Side-chain replacements in a minibinder against a Sphingomonadaceae cytochrome c domain

The site on this target, a cytochrome c domain-containing protein from Sphingomonadaceae, mixes aromatic, aliphatic and sulfur-containing side chains with exposed backbone, amides and positive charge. A binder has to cover the nonpolar parts closely while leaving each polar group either a partner or access to water.

Target sequence: MIQGIKRVTFSLLAVAAVGLPGAAQATGPQTFANRCSMCHQPSGAGLPGQFPRLNGRVAQIATSPEGRRYLAMVLLYGIYGPITVDDRKITGLMPGMGTMSDQDIADVLNHAVSLKKAAKPAAPFTAAEVAKVRAGGKQTAAQVAAERGRLAGKGLIPS

Starting design, a helical minibinder of 84 residues: SVYELLDLMAATAEDVKDMKEALVALKKQLPRFKAMIDRRKDDGSATEKQYAKYQETYDKMAVFIEKLKGDIELAKKFVALNKQ

All structures and effects on binding are computed, and none is measured in an assay. Each round makes one or more replacements in the parent, the best design up to that point, and is judged against it.

Round 1. Binding with E4R is predicted to worsen. Binder Glu4, in a loop near the N-terminus, only grazes target Thr140, and Arg4 has no lasting contact with the target. Binder Tyr54 gains a hydrogen bond to the backbone of target Cys36, so the contacts do not readily explain the cost of this charge reversal. The starting design remains the parent.

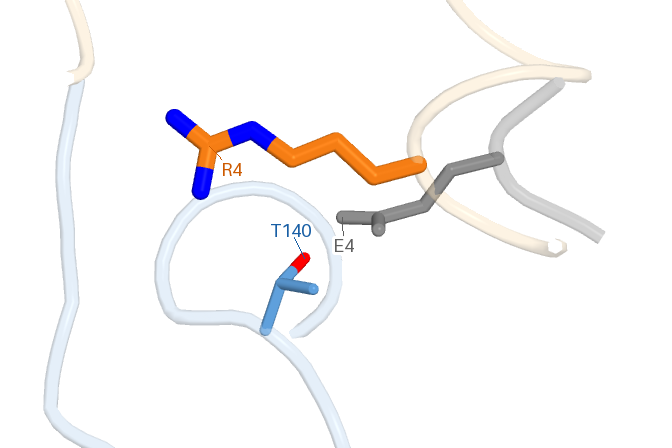
E4R beside target Thr140, with the old side chain in gray, the new one in orange and the target in blue. Each close-up shows one of several predicted models, with close polar atoms joined by dashes; the description keeps to bonds found in a majority of the models.

Round 2. With A22N, the modelled binder holds the target far less firmly. Ala22, in the binder's second helix, rests its methyl group against target Tyr80. With the larger, polar asparagine there, the binder cannot be placed reliably, so no particular contact can be blamed. The replacement is not kept.

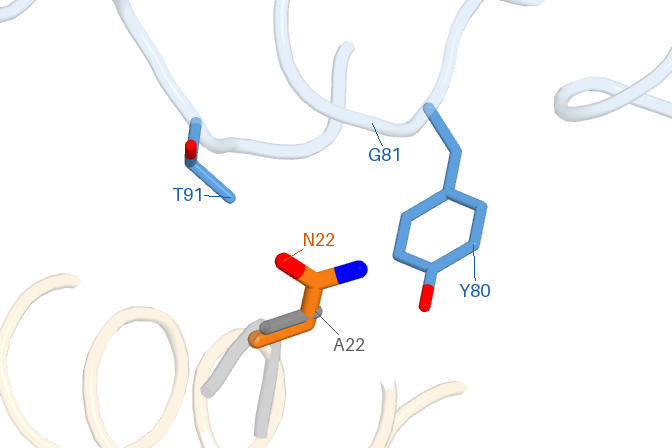
A22N, with the variant laid onto the parent's pose, near target Tyr80, Gly81 and Thr91.

Round 3. Were the binder to take on F64R, the expected result would be a large loss of binding. Phe64, in the binder's third helix, lies against target Tyr80 and Leu93, and the variant has no well-defined binding mode. Exchanging a rigid nonpolar ring for a flexible charged chain probably suits this hydrophobic patch poorly. The parent is unchanged.

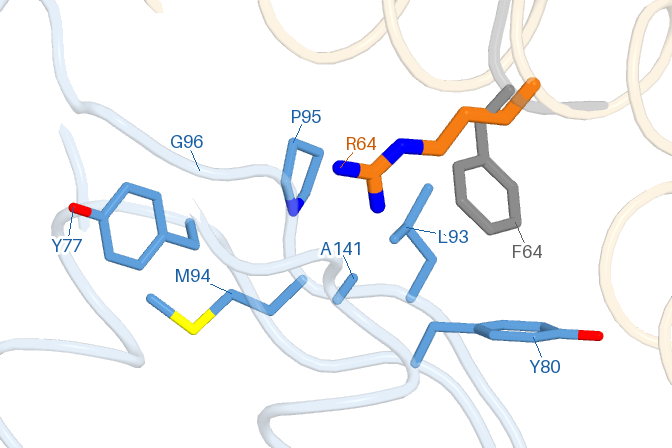
F64R, superimposed on the parent's pose, with target residues including Tyr80, Leu93 and Pro95.

Round 4. With L26F applied, predicted binding to the target is greatly reduced. Binder Leu26, in the second helix, fits against target Tyr80, Gly92 and Leu93, whereas the Phe26 variant yields no dependable complex. Both side chains are hydrophobic, which suggests that the difficulty is the size or flat shape of the ring. Leu26 stays.

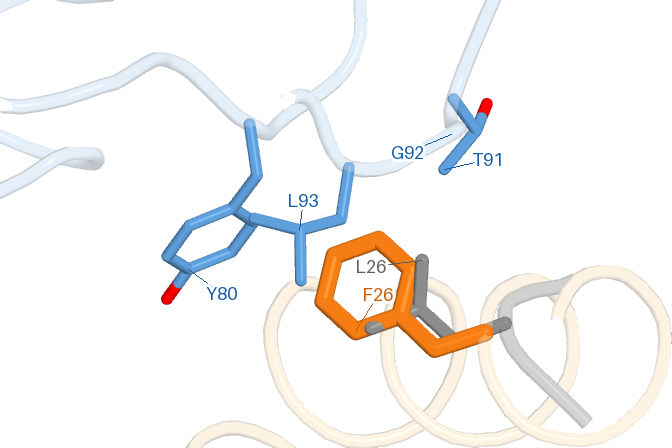
L26F among target Tyr80, Thr91, Gly92 and Leu93.

Round 5. For L6S+A22N, computed binding deteriorates sharply relative to the parent. Position 6, in the binder's first helix, makes no persistent target contact as either leucine or serine. The binder adopts a different pose, in which Asn22 lies against target Pro95 and hydrogen bonds to the backbone of Gly96, in place of the contact that Ala22 makes with target Tyr80. The new contacts apparently do not make up for leaving the original arrangement, and the variant is set aside.

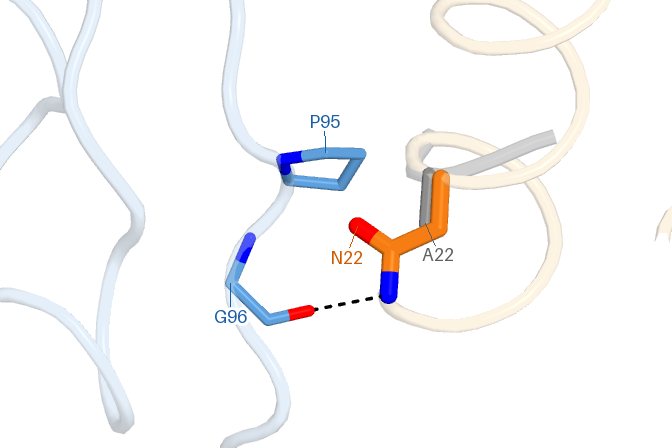
A22N near target Pro95 and Gly96, with the parent laid onto the new pose.

Round 6. Binding with F64Q is predicted to worsen greatly. Glutamine removes the binder's ring from target Tyr80 and Leu93, and the position of the binder becomes uncertain. Since glutamine is neutral, charge alone is unlikely to account for the loss with arginine; the shared problem is more plausibly lost nonpolar surface. Phe64 is retained.

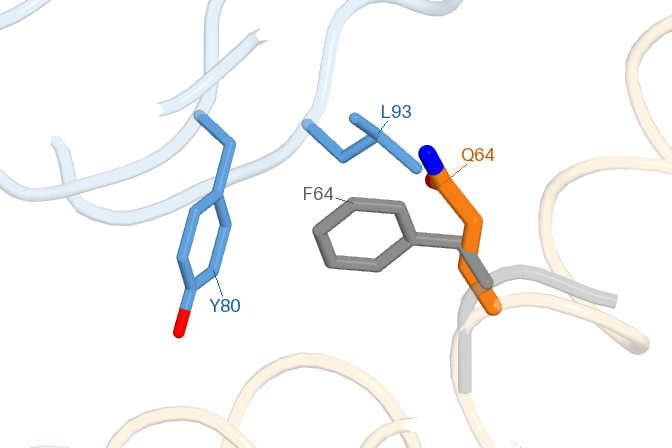
F64Q, laid onto the parent's pose, beside target Tyr80 and Leu93.

Round 7. With F64M, the binder is expected to hold the target much less firmly. Methionine preserves the hydrophobic character facing target Tyr80 and Leu93, yet again no reliable pose emerges. The patch seems to need the breadth or rigidity of the phenyl ring as well. The starting design is still the parent.

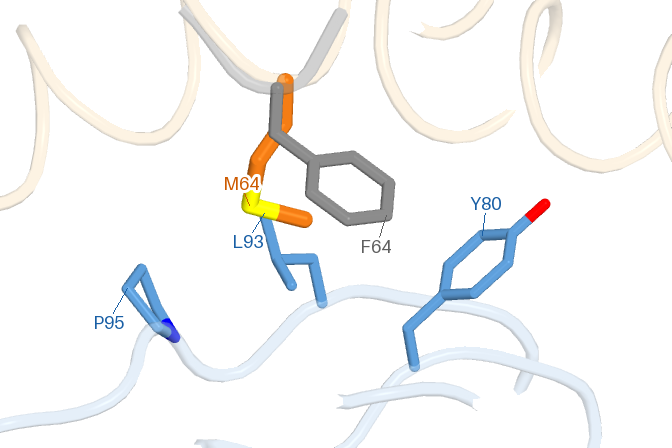
F64M, overlaid on the parent's pose, with target Tyr80, Leu93 and Pro95.

Round 8. Were the binder to take on K53L, the predicted result would be an improvement in binding. Binder Lys53, in the third helix, lies along target Arg35, bringing positive charges close together. Leu53 keeps the contact with Arg35 and also meets target Asn34. The gain probably comes from removing the repulsion while still covering the aliphatic part of the arginine. K53L is carried forward.

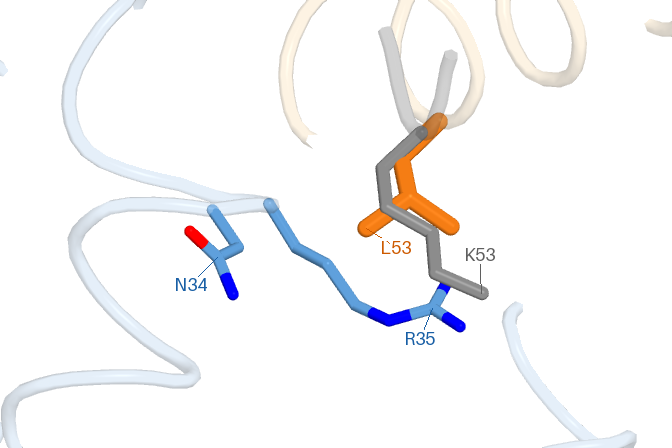
K53L beside target Asn34 and Arg35.

Round 9. With Q29I applied, modelled binding to the target is reduced. Binder Gln29, in the second helix, hydrogen bonds to the backbone of target Leu93; the isoleucine side chain cannot, and it merely brushes target Gln50 and Phe51. Binder Ala25, Leu26 and Met36 lose their contacts with target Thr91, Tyr80 and Phe51, respectively. Binder Asp18 gains contact with target Pro82 and, along with binder Glu21, forms a salt bridge to target Lys89, but these additions appear not to offset the losses. Gln29 is kept.

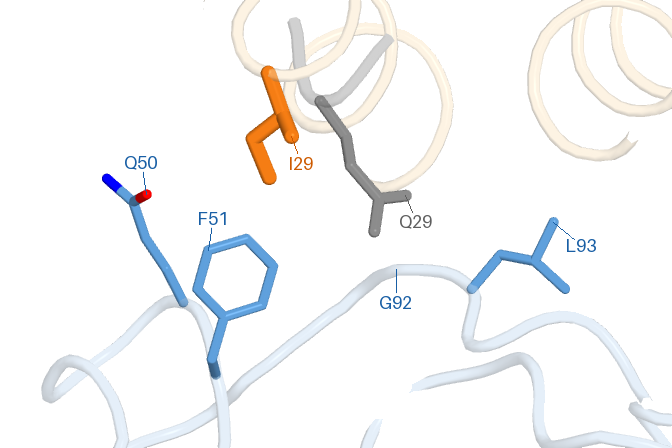
Q29I with target Gln50, Phe51, Gly92 and Leu93.

Round 10. For A22R+E56I, predicted binding deteriorates severely relative to the parent. The binder sits differently: Arg22 gives up alanine's contact with target Tyr80, hydrogen bonds to the backbone of target Tyr77 and lies against Leu93 and Ala141. In the binder's third helix, Glu56 only skims target Arg35 and Thr99, whereas Ile56 meets Met38. The long arginine may be hard to accommodate in the original pose, although neither replacement is tested alone. Both are dropped.

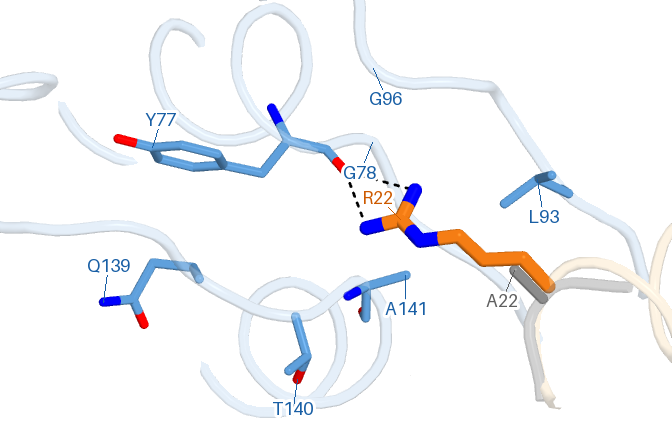
A22R, with the parent laid onto the new pose, among target residues including Tyr77, Leu93 and Ala141.

Round 11. Binding with R40K is predicted to improve. At binder position 40, in the second helix, arginine and lysine both rest against target Met38, and both are positively charged. The slimmer lysine may sit more easily beside the methionine, but the contacts show no difference that explains the gain. The parent now carries R40K+K53L.

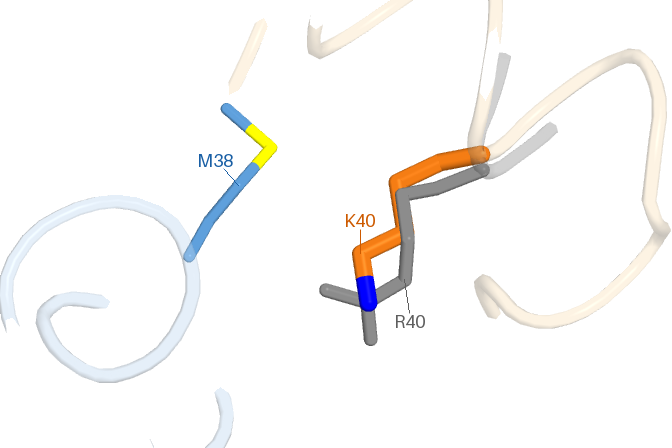
R40K beside target Met38.

Round 12. With F64L, the modelled binder holds the target far less firmly. Binder Leu64 still reaches target Leu93 but no longer Tyr80. Binder Leu26 also loses Tyr80, and binder Met36 parts from target Cys39 and Phe51. Salt bridges form from binder Glu21 to target Lys89 and from binder Glu56 to target Arg35, yet they seem a poor exchange for nonpolar packing loosened across the interface. The replacement is discarded.

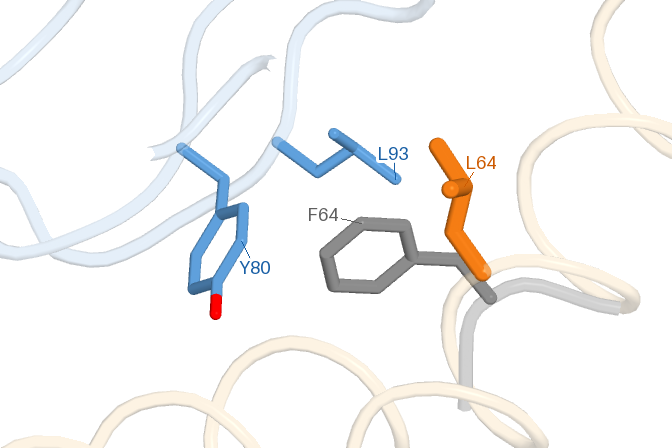
F64L next to target Tyr80 and Leu93.

Round 13. Were the present parent to take on F64R, the computed result would again be a large loss of binding. This time the binder can be placed, and its Arg64 touches target Tyr80 and Leu93 as phenylalanine does. Keeping the same neighbors is therefore not enough, plausibly because a charged group pays to shed water against a nonpolar patch. The parent stands.

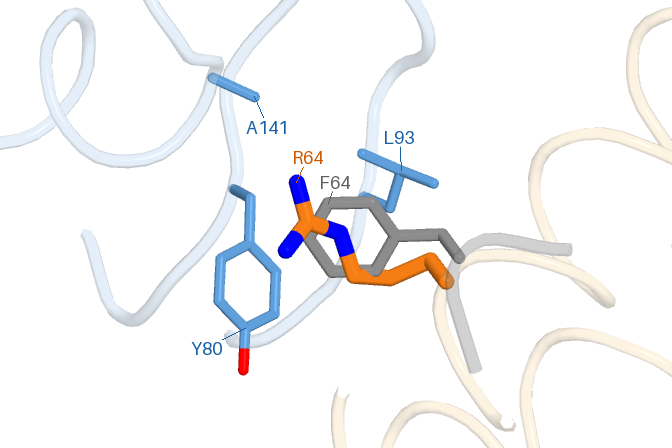
F64R with target Tyr80, Leu93 and Ala141.

Round 14. With Q29W+M61V applied, binding is expected to be greatly reduced. Binder Trp29 leans on target Phe51 but lacks glutamine's hydrogen bond to the Leu93 backbone. In the binder's third helix, Met61 spans target Leu93 and Pro95, while the shorter valine reaches only Pro95. Binder Ala25 loses target Thr91, binder Leu26 loses target Tyr80 and Gly92, and binder Asp18 and Glu21 gain the same contacts as in round 9. Both replacements give up an interaction with target Leu93, so either may contribute, and neither is kept.

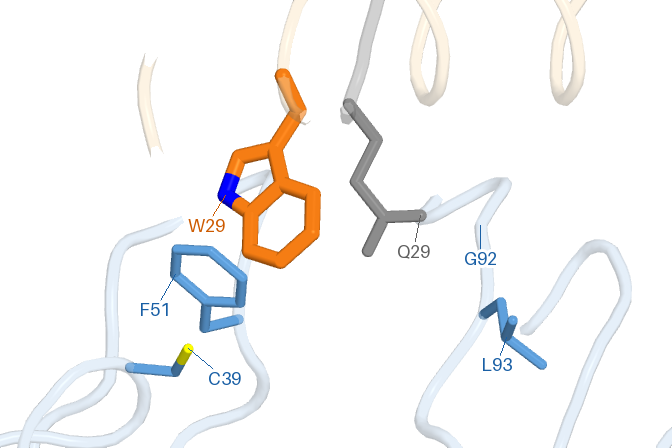
Q29W among target Cys39, Phe51, Gly92 and Leu93.

Round 15. For A22L+Y54Q, predicted binding falls far below that of the parent. In the parent, binder Ala22 touches target Tyr80, and binder Tyr54, in the third helix, covers target Met38. The variant has no trustworthy placement. Crowding at position 22 and loss of the ring at position 54 are both possible causes that this round cannot separate. The parent is retained.

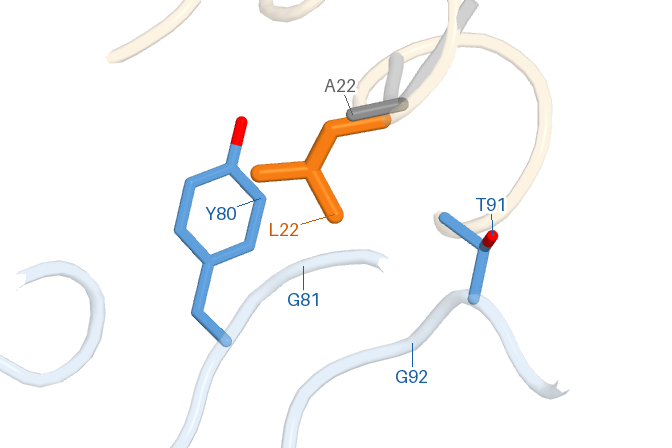
A22L, laid onto the parent's pose, near target Tyr80, Gly81, Thr91 and Gly92.

Round 16. Binding with L6S+A22N is predicted to improve on the present parent. Binder Asn22 keeps alanine's contact with target Tyr80, adds a hydrogen bond to it and reaches target Thr91. Binder Ser6 has no stable target contact, but nearby Val2 and Tyr3 now settle against target Tyr80, with Tyr3 also hydrogen bonding to it. The same pair fares far worse in round 5, so R40K+K53L may steady the pose in which these contacts can form. Neither new replacement is tested alone on this parent, so the gain belongs to the pair, and both are carried forward.

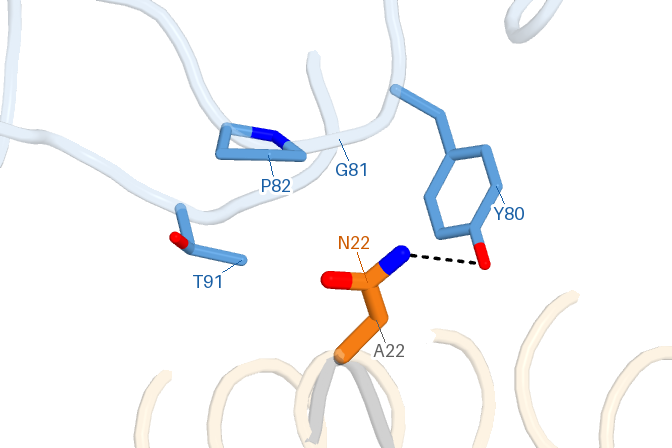
A22N with target Tyr80, Gly81, Pro82 and Thr91.

The best design overall carries L6S+A22N+R40K+K53L. Its predicted binding is far better than that of the starting design, and its interface is modelled with confidence.

Final sequence: SVYELSDLMAATAEDVKDMKENLVALKKQLPRFKAMIDRKKDDGSATEKQYALYQETYDKMAVFIEKLKGDIELAKKFVALNKQ

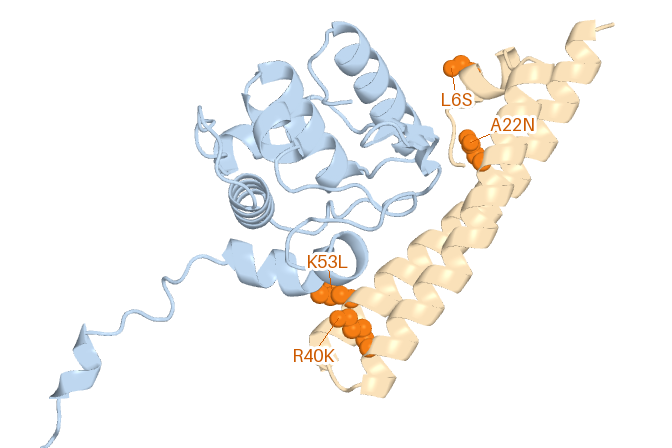
The whole final complex, with the target in pale blue, the binder in pale orange and the side chains that differ from the start as orange spheres.

The predictions favor a binder that closely covers target Tyr80 and Leu93 with nonpolar side chains, here Leu26 and Phe64, flanked by Met61 and Leu68. Binder position 64 favors the phenyl ring over every charged, polar or aliphatic alternative tried, while position 26 favors leucine over phenylalanine. Binder position 29 favors glutamine, which can hydrogen bond to the backbone of target Leu93. Asn22 paired with Ser6 is favored in the design that already has Lys40 and Leu53, where the binder's N-terminal loop also closes on target Tyr80.

Around target Met38, the binder presents Phe33, Met36, Tyr54 and Lys40, with lysine preferred to arginine. Beside target Arg35, an uncharged leucine at binder position 53 is preferred to a positive charge. The predictions argue against removing the ring at position 64, against giving up central packing or the backbone hydrogen bond for peripheral salt bridges and, more tentatively because they appear only in paired replacements, against large side chains at position 22.